# Exploring a minibinder interface, mutation by mutation

The target is a lipoyl-binding domain-containing protein from Bacteroidota.

Target sequence: MKYDILVTEQGEYKTTFSRKYLIRKNYAPLNIKNVISAIPGTIIKLNIALKDEVAEGDVLLELDAMKMHNKILAPMSGIIKSIHVTEGVRVPKNFLMVEFE

Starting minibinder: SSPEEEARLYEKYEELFTKFNEELKEAKSEKEKEKIIEETLKEFKKNAKEAIKAGEVELAYVYMQVMLAISKDNPKLYEKAQKIVKELIKELEQ

Computed backbone of the complex, before any changes:
Amino acid sequence: MKYDILVTEQGEYKTTFSRKYLIRKNYAPLNIKNVISAIPGTIIKLNIALKDEVAEGDVLLELDAMKMHNKILAPMSGIIKSIHVTEGVRVPKNFLMVEFE
Amino acid sequence: SSPEEEARLYEKYEELFTKFNEELKEAKSEKEKEKIIEETLKEFKKNAKEAIKAGEVELAYVYMQVMLAISKDNPKLYEKAQKIVKELIKELEQ
């Protein structure tokens, strides 16, 4: 049986969790195509629509977290595959907000 | 809930919201948009209850907030969303 290893500040854990769950649970392999909330916050502005072509560094959305307006930038150039948030919604930490094709 | 159940519940939300966005983009009339929003409210209610049962409180709150956000410009649907949200909050308090 193969296990994936989670490394945390408290130690290593063996796991058979799905890849998607591992991304959500803190210590997961980064997937540049998945734009995930690093901290809890409220979506103030959504600058994209489905199938938009964006360049790396374009502002995708603005998140109000810790009383700061955080601009979430495109980590790559590409096409917006999916959007899982809308303006006015507060998302928890590690929430999948945007996916690239 | 187990990690696998948590992942499944979040994937379902992503699927439903993606479907809503795609349908809304293709809608050709305000009547068609109204039907899409109404059906989305029904799906969200069902899946928010499942999230509550599984102890996924943060996901349930996301469902509730999105229900209010997508219906805010239609008074009839907004009132319906508010009623659903009140029912879900009561389930959370049990």

Every structure and binding outcome described here is computationally predicted, not measured.

## 1. E4M + F17M + A69G

In the binder's first helix, F17 rests against target I83, H84 and V85, while E4 grazes target T16 and F17. Binder A69, in helix 3, brushes target T86, E87 and V89. What does E4M + F17M + A69G do?

Result: The mutant scores below the starting design, which remains the running best. It has no reliable placement on the target. Losing the aromatic ring or loosening a helix with glycine could each contribute.

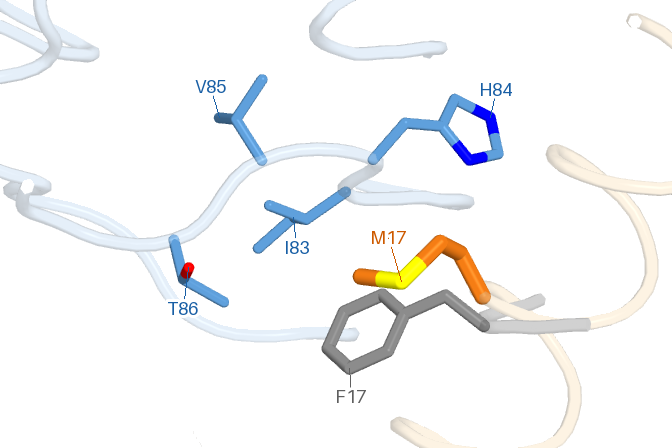
F17M beside target I83, H84, V85 and T86, with the old side chain gray, the new one orange and target residues blue. Each close-up shows one of several predicted models, with close polar atoms joined by dashes; the discussion ignores those that don't recur across predictions.

## 2. Y10D + N21H

On helix 1, binder Y10 contacts target F95, while binder N21 touches target L50 and hydrogen-bonds to the backbone of target I83. How does Y10D + N21H fare?

Result: A large predicted loss, with the binding arrangement uncertain. A short, charged aspartate probably makes a poor partner for phenylalanine, though N21H may share the blame.

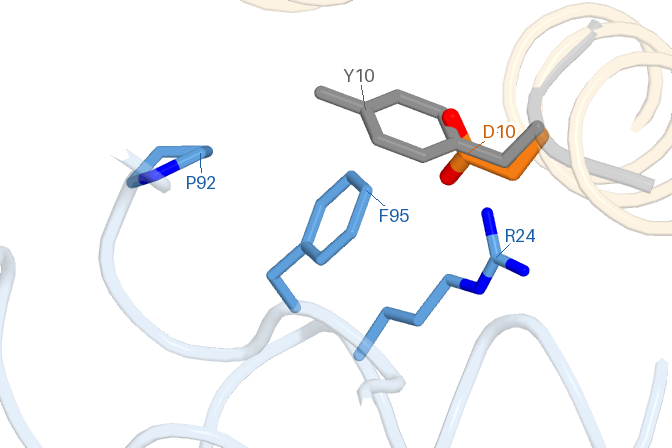
Y10D overlaid on the earlier pose, near target R24, P92 and F95.

## 3. E4Y + E14R

Binder E14, in helix 1, forms a salt bridge with target R24 and lies against target H84 and L96. Binder E4 is peripheral. What follows from E4Y + E14R?

Result: A predicted gain makes this the running best. Y4 makes no lasting contact, and R14 keeps the H84 and L96 contacts without the salt bridge. That bridge seems dispensable, but the contacts do not explain the gain.

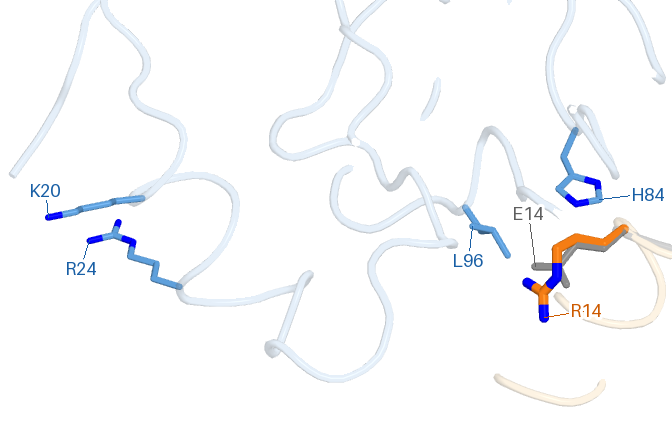
E14R among target K20, R24, H84 and L96.

## 4. Y10M

Binder Y10 meets target F95 with an aromatic ring. What happens when Y10M substitutes a flexible hydrophobic chain?

Result: It scores below the running best. M10 still reaches F95, suggesting that a broad, rigid ring suits this site better than hydrophobicity alone.

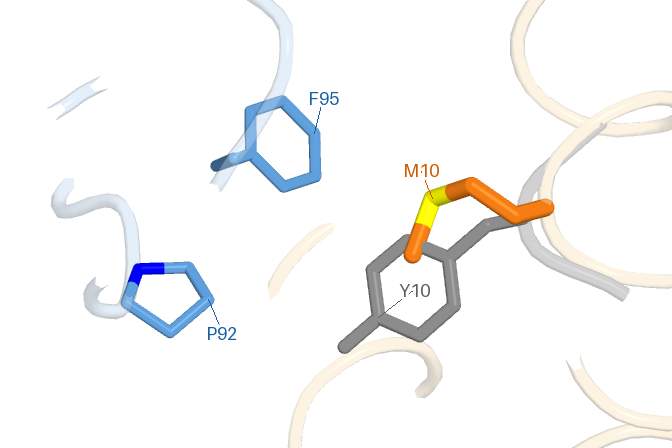
Y10M beside target P92 and F95.

## 5. E58I

Binder E58, in helix 3, lies against target P92. How does the nonpolar replacement E58I compare?

Result: The predicted loss is large. I58 still touches P92, but the binder shifts and its Y13 no longer nestles against target H84. Glutamate's charge or shape may help orient the whole binder.

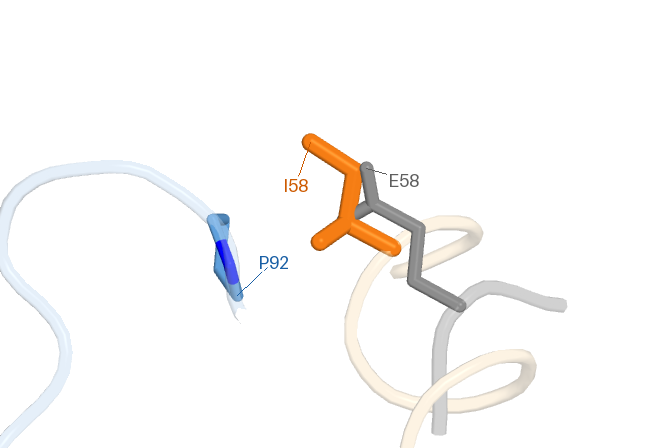
E58I next to target P92.

## 6. R14I + F17L + E22A

Along helix 1, binder R14 contacts target H84 and L96, binder F17 covers target I83 through V85, and binder E22 skims target L50. What comes of R14I + F17L + E22A?

Result: The mutant scores far below the running best and cannot be placed reliably. Smaller side chains may leave the surface around target H84 poorly covered.

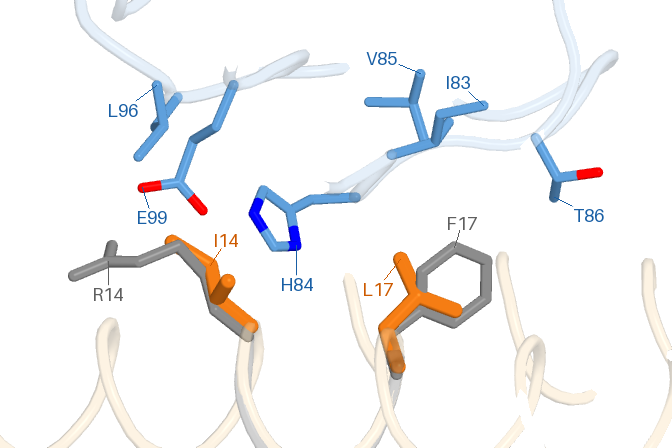
F17L and R14I overlaid on the earlier pose, with target I83 through T86, L96 and E99.

## 7. V62G

Binder V62 reaches target F95 from helix 3. What is the effect of removing its side chain with V62G?

Result: A large predicted loss follows, leaving no dependable model of the complex. Glycine likely opens a gap beside F95 and may also destabilize the helix.

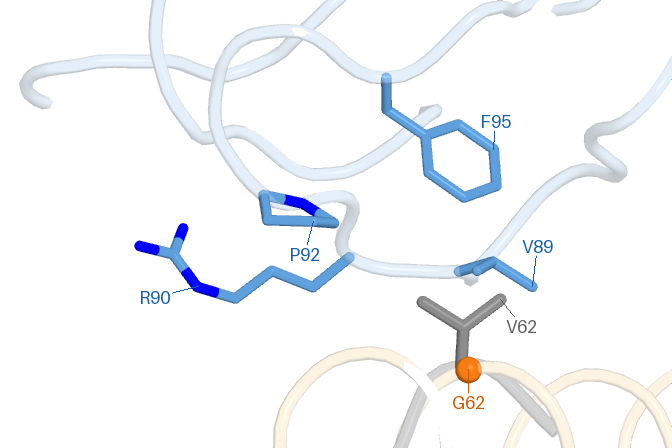
V62G overlaid on the earlier pose, near target V89, R90, P92 and F95.

## 8. K25F + V62G

Binder K25, in helix 1, hydrogen-bonds to the backbone of target L50, and binder V62 contacts target F95. How does the pairing K25F + V62G behave?

Result: It scores far below the running best, with its position unresolved. V62G is costly alone, and the added phenylalanine does not rescue it.

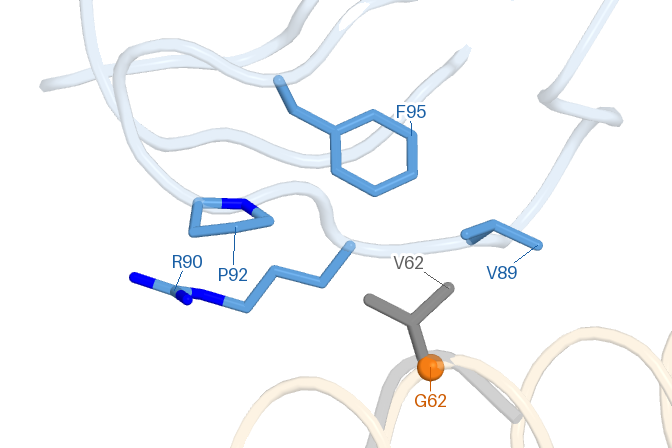
V62G with target V89, R90, P92 and F95.

## 9. N21L

Binder N21 touches target L50 and hydrogen-bonds to the backbone of target I83. What does the similarly sized but nonpolar replacement N21L do?

Result: This mutant scores above the running best and replaces it. L21 sits against both L50 and I83. Contact with these hydrophobic residues apparently outweighs the hydrogen bond, perhaps because water competes for polar groups.

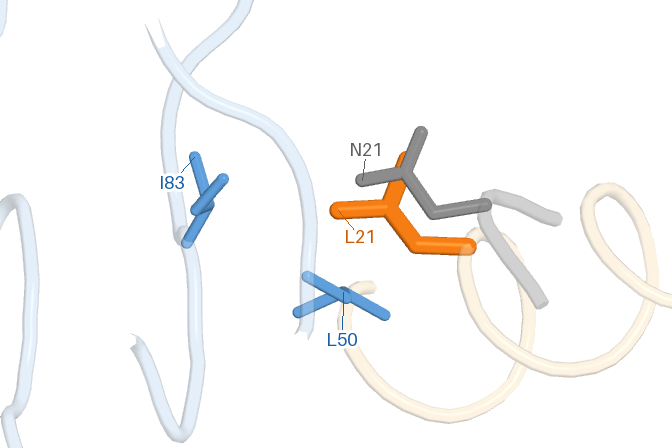
N21L beside target L50 and I83.

## 10. R14H + V66M

Binder R14 lies against target H84 and L96, while binder V66, in helix 3, meets target V89. Where does R14H + V66M land?

Result: Far below the running best, with no trustworthy binding geometry. Histidine may lack reach, or methionine may crowd V89.

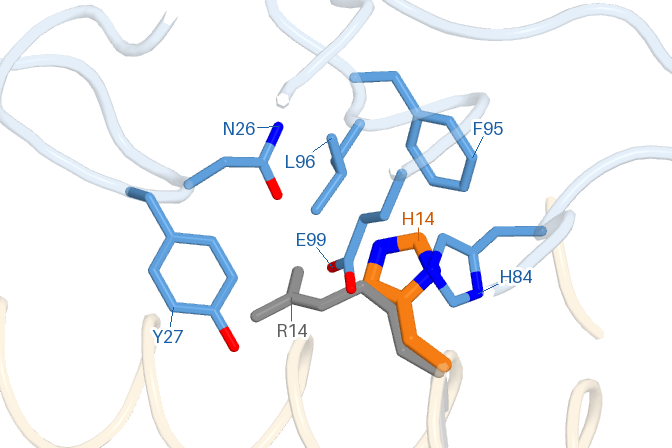
R14H overlaid on the earlier pose, with target residues including H84, F95 and L96.

## 11. F17L + V66L

Binder F17 covers target I83 through V85, and binder V66 touches target V89. What if F17L + V66L puts leucine at both sites?

Result: The predicted loss is large and the placement uncertain. Both sites stay hydrophobic, so shape probably matters at one or both.

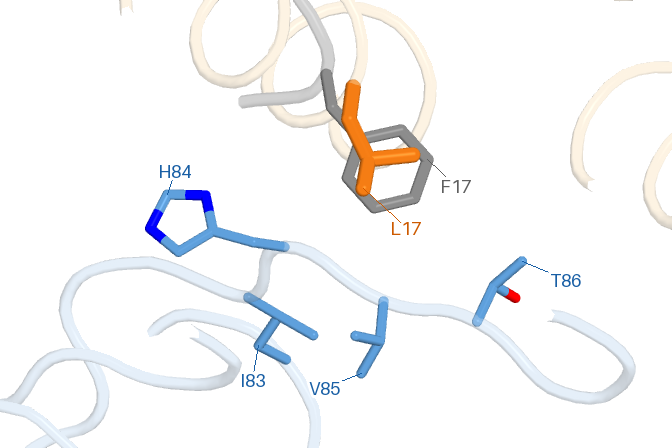
F17L beside target I83, H84, V85 and T86.

## 12. A7Q + E11Q + Q65L

Binder Q65, in helix 3, lies along target V89 and R90 and hydrogen-bonds to the latter's backbone. Binder A7 and E11, in helix 1, make no consistent contact. How does A7Q + E11Q + Q65L fare?

Result: It scores far below the running best. L65 keeps both neighbors but loses the hydrogen bond, and the binder shifts. Q7 and Q11 remain unengaged, making the missing bond a plausible cause.

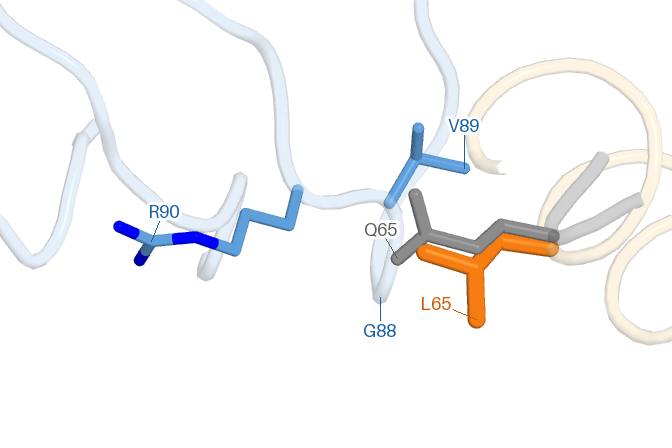
Q65L near target G88, V89 and R90.

## 13. A7L + F17Y + E58D

In the running best, binder E58 touches target P92 and forms a salt bridge with target K25. Binder F17 covers target I83 through V85, and binder A7 has no regular partner. What does A7L + F17Y + E58D bring?

Result: A large predicted loss, with the binder repositioned. Y17 and D58 keep their packing partners and L7 finds none, but the salt bridge disappears. Aspartate's shorter reach or tyrosine's added hydroxyl could be responsible.

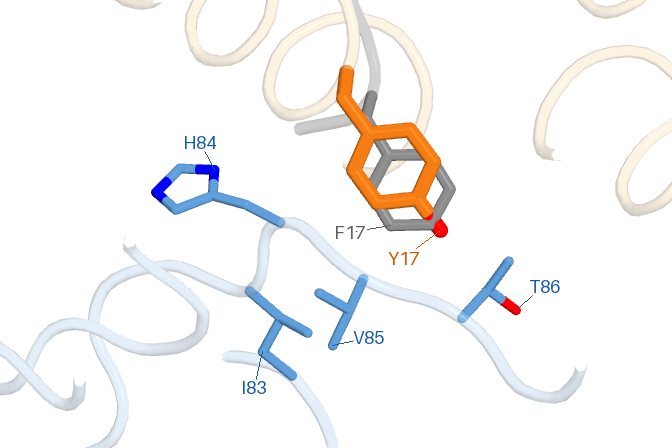
F17Y beside target I83, H84, V85 and T86.

## 14. R14Y + K25R + F44M

Binder R14 contacts target H84 and L96, and binder K25 hydrogen-bonds to the backbone of target L50. Binder F44, in helix 2, has no stable target contact. What happens with R14Y + K25R + F44M?

Result: A predicted gain, and all three mutations carry forward. Y14 touches target H84, F95 and L96 and hydrogen-bonds to the L96 backbone. R25 trades its hydrogen bond for contact with target K51, M44 stays unengaged, and binder T18 gains a hydrogen bond to target H84. Tyrosine's combination of ring and hydroxyl may help, but its contribution is not isolated.

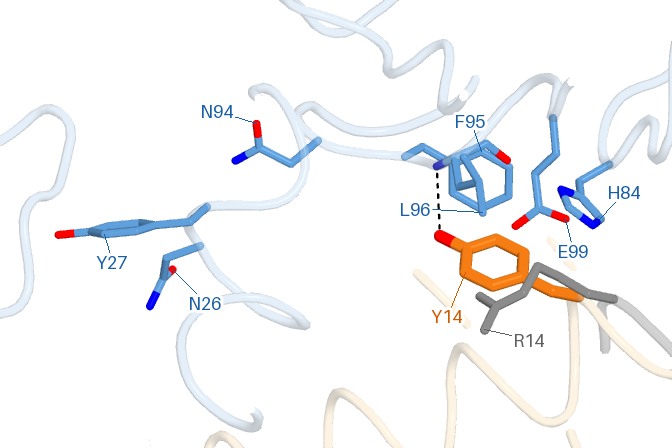
R14Y among target N26, Y27, H84, N94, F95, L96 and E99.

## 15. Y13W + Y14M + E58W

Binder Y13 and Y14, in helix 1, both contact target H84 and F95, and hydrogen-bond to the target backbone at H84 and L96 respectively. Binder E58 meets target P92. How does Y13W + Y14M + E58W compare?

Result: It scores far below the running best, without a clear binding mode. Removing both tyrosine hydroxyls may cost the backbone bonds, and the bulky tryptophans may not fit.

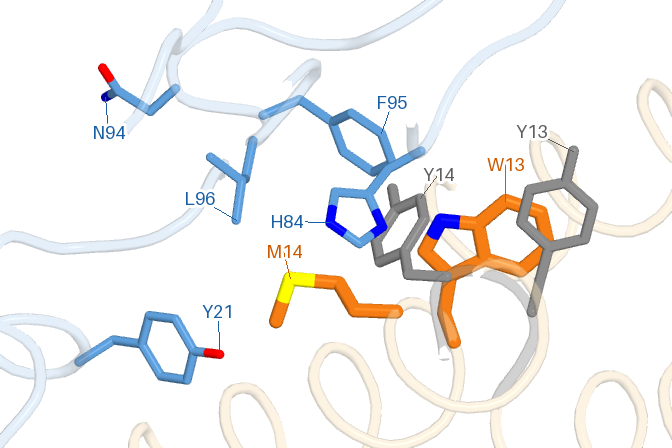
Y14M and Y13W with target Y21, H84, N94, F95 and L96.

## 16. R25W + E58R

Binder R25 rests against target K51, and binder E58 against target P92. What results from R25W + E58R?

Result: A large predicted loss. Both new residues keep those partners, so the contacts offer no explanation. Charge reversal is a candidate, given the earlier sensitivity of position 58.

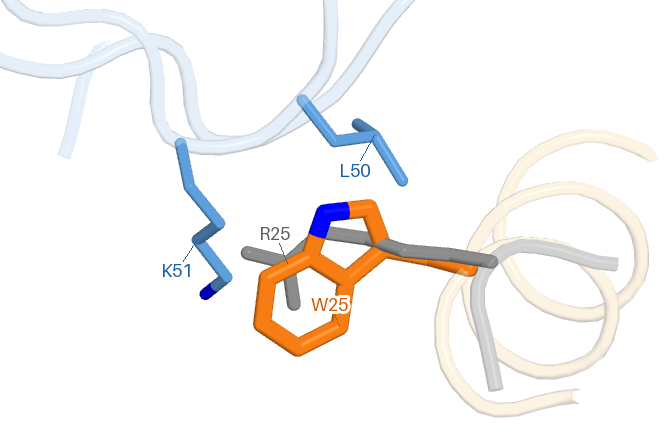
R25W beside target L50 and K51.

## 17. Y4V + A7Q + F17R

Binder F17 now spans target I83 through T86, while binder Y4 and A7 lack persistent contacts. Where does Y4V + A7Q + F17R stand?

Result: The mutant scores far below the running best, and its placement is unreliable. Arginine probably puts a charge on a partly hydrophobic surface better suited to a ring.

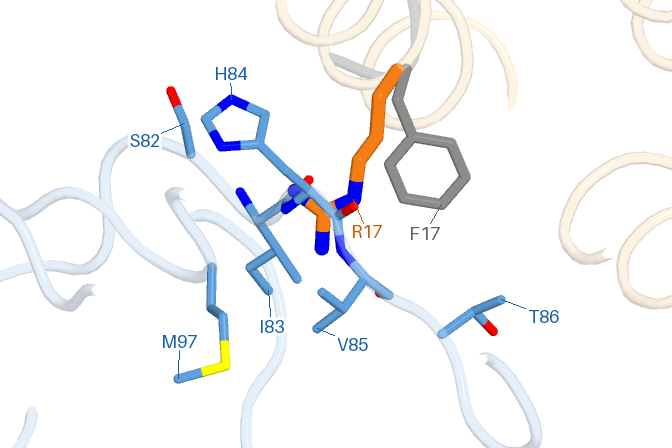
F17R overlaid on the earlier pose, with target S82 through T86 and M97.

## 18. P3K + F17L + E58V

Binder P3, early in helix 1, now has no regular partner. Binder F17 covers target I83 through T86, and binder E58 touches target P92. What does P3K + F17L + E58V do?

Result: The predicted loss is large, with no well-defined complex. It echoes the other losses involving positions 17 and 58, though the mutations' effects cannot be separated.

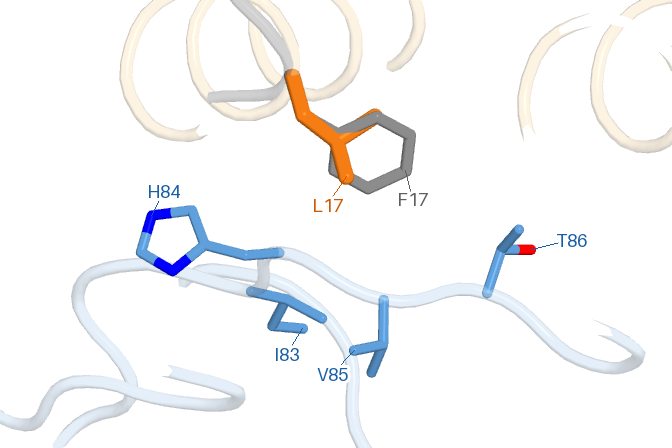
F17L overlaid on the earlier pose, beside target I83 through T86.

## What this target wants from a binder

The overall best is mutant 14, which carries E4Y + E14Y + N21L + K25R + F44M relative to the start. It scores far above the starting design, and its interface is predicted with confidence.

Final sequence: SSPYEEARLYEKYYELFTKFLEELREAKSEKEKEKIIEETLKEMKKNAKEAIKAGEVELAYVYMQVMLAISKDNPKLYEKAQKIVKELIKELEQ

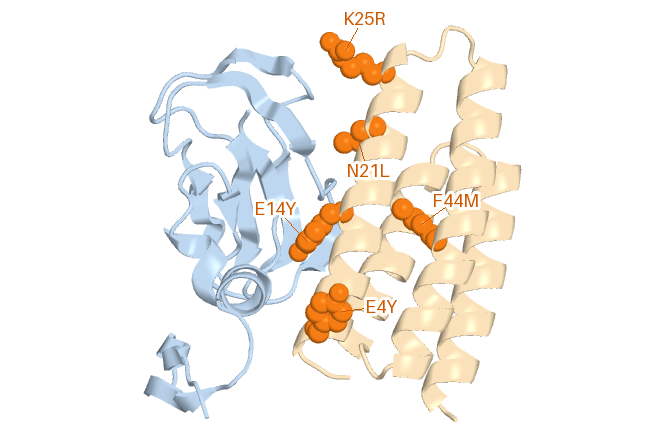
The final complex, with the target pale blue, the binder pale orange and side chains that differ from the start as orange spheres.

On binder helix 1, the predictions favor aromatic residues around target H84 and F95: Y10, Y13, Y14 and F17, with Y13 and Y14 also bonding to the target backbone. They favor hydrophobic leucine at binder position 21, against target L50 and I83. Binder T18 adds a hydrogen bond to target H84, and binder R25 contacts target K51.

On helix 3, they favor compact valines at 62 and 66 against target F95 and V89, glutamine at 65 for the backbone of target R90, and glutamate at 58 beside target P92.

The clearest mutations to avoid are E58I, V62G and, less severely, Y10M, each a predicted loss on its own. Every mutant that replaces binder Y13, F17, Q65 or V66 also scores lower, although always alongside other mutations. Overall, the predictions favor side chains matched in shape and hydrogen bonding over hydrophobicity added indiscriminately.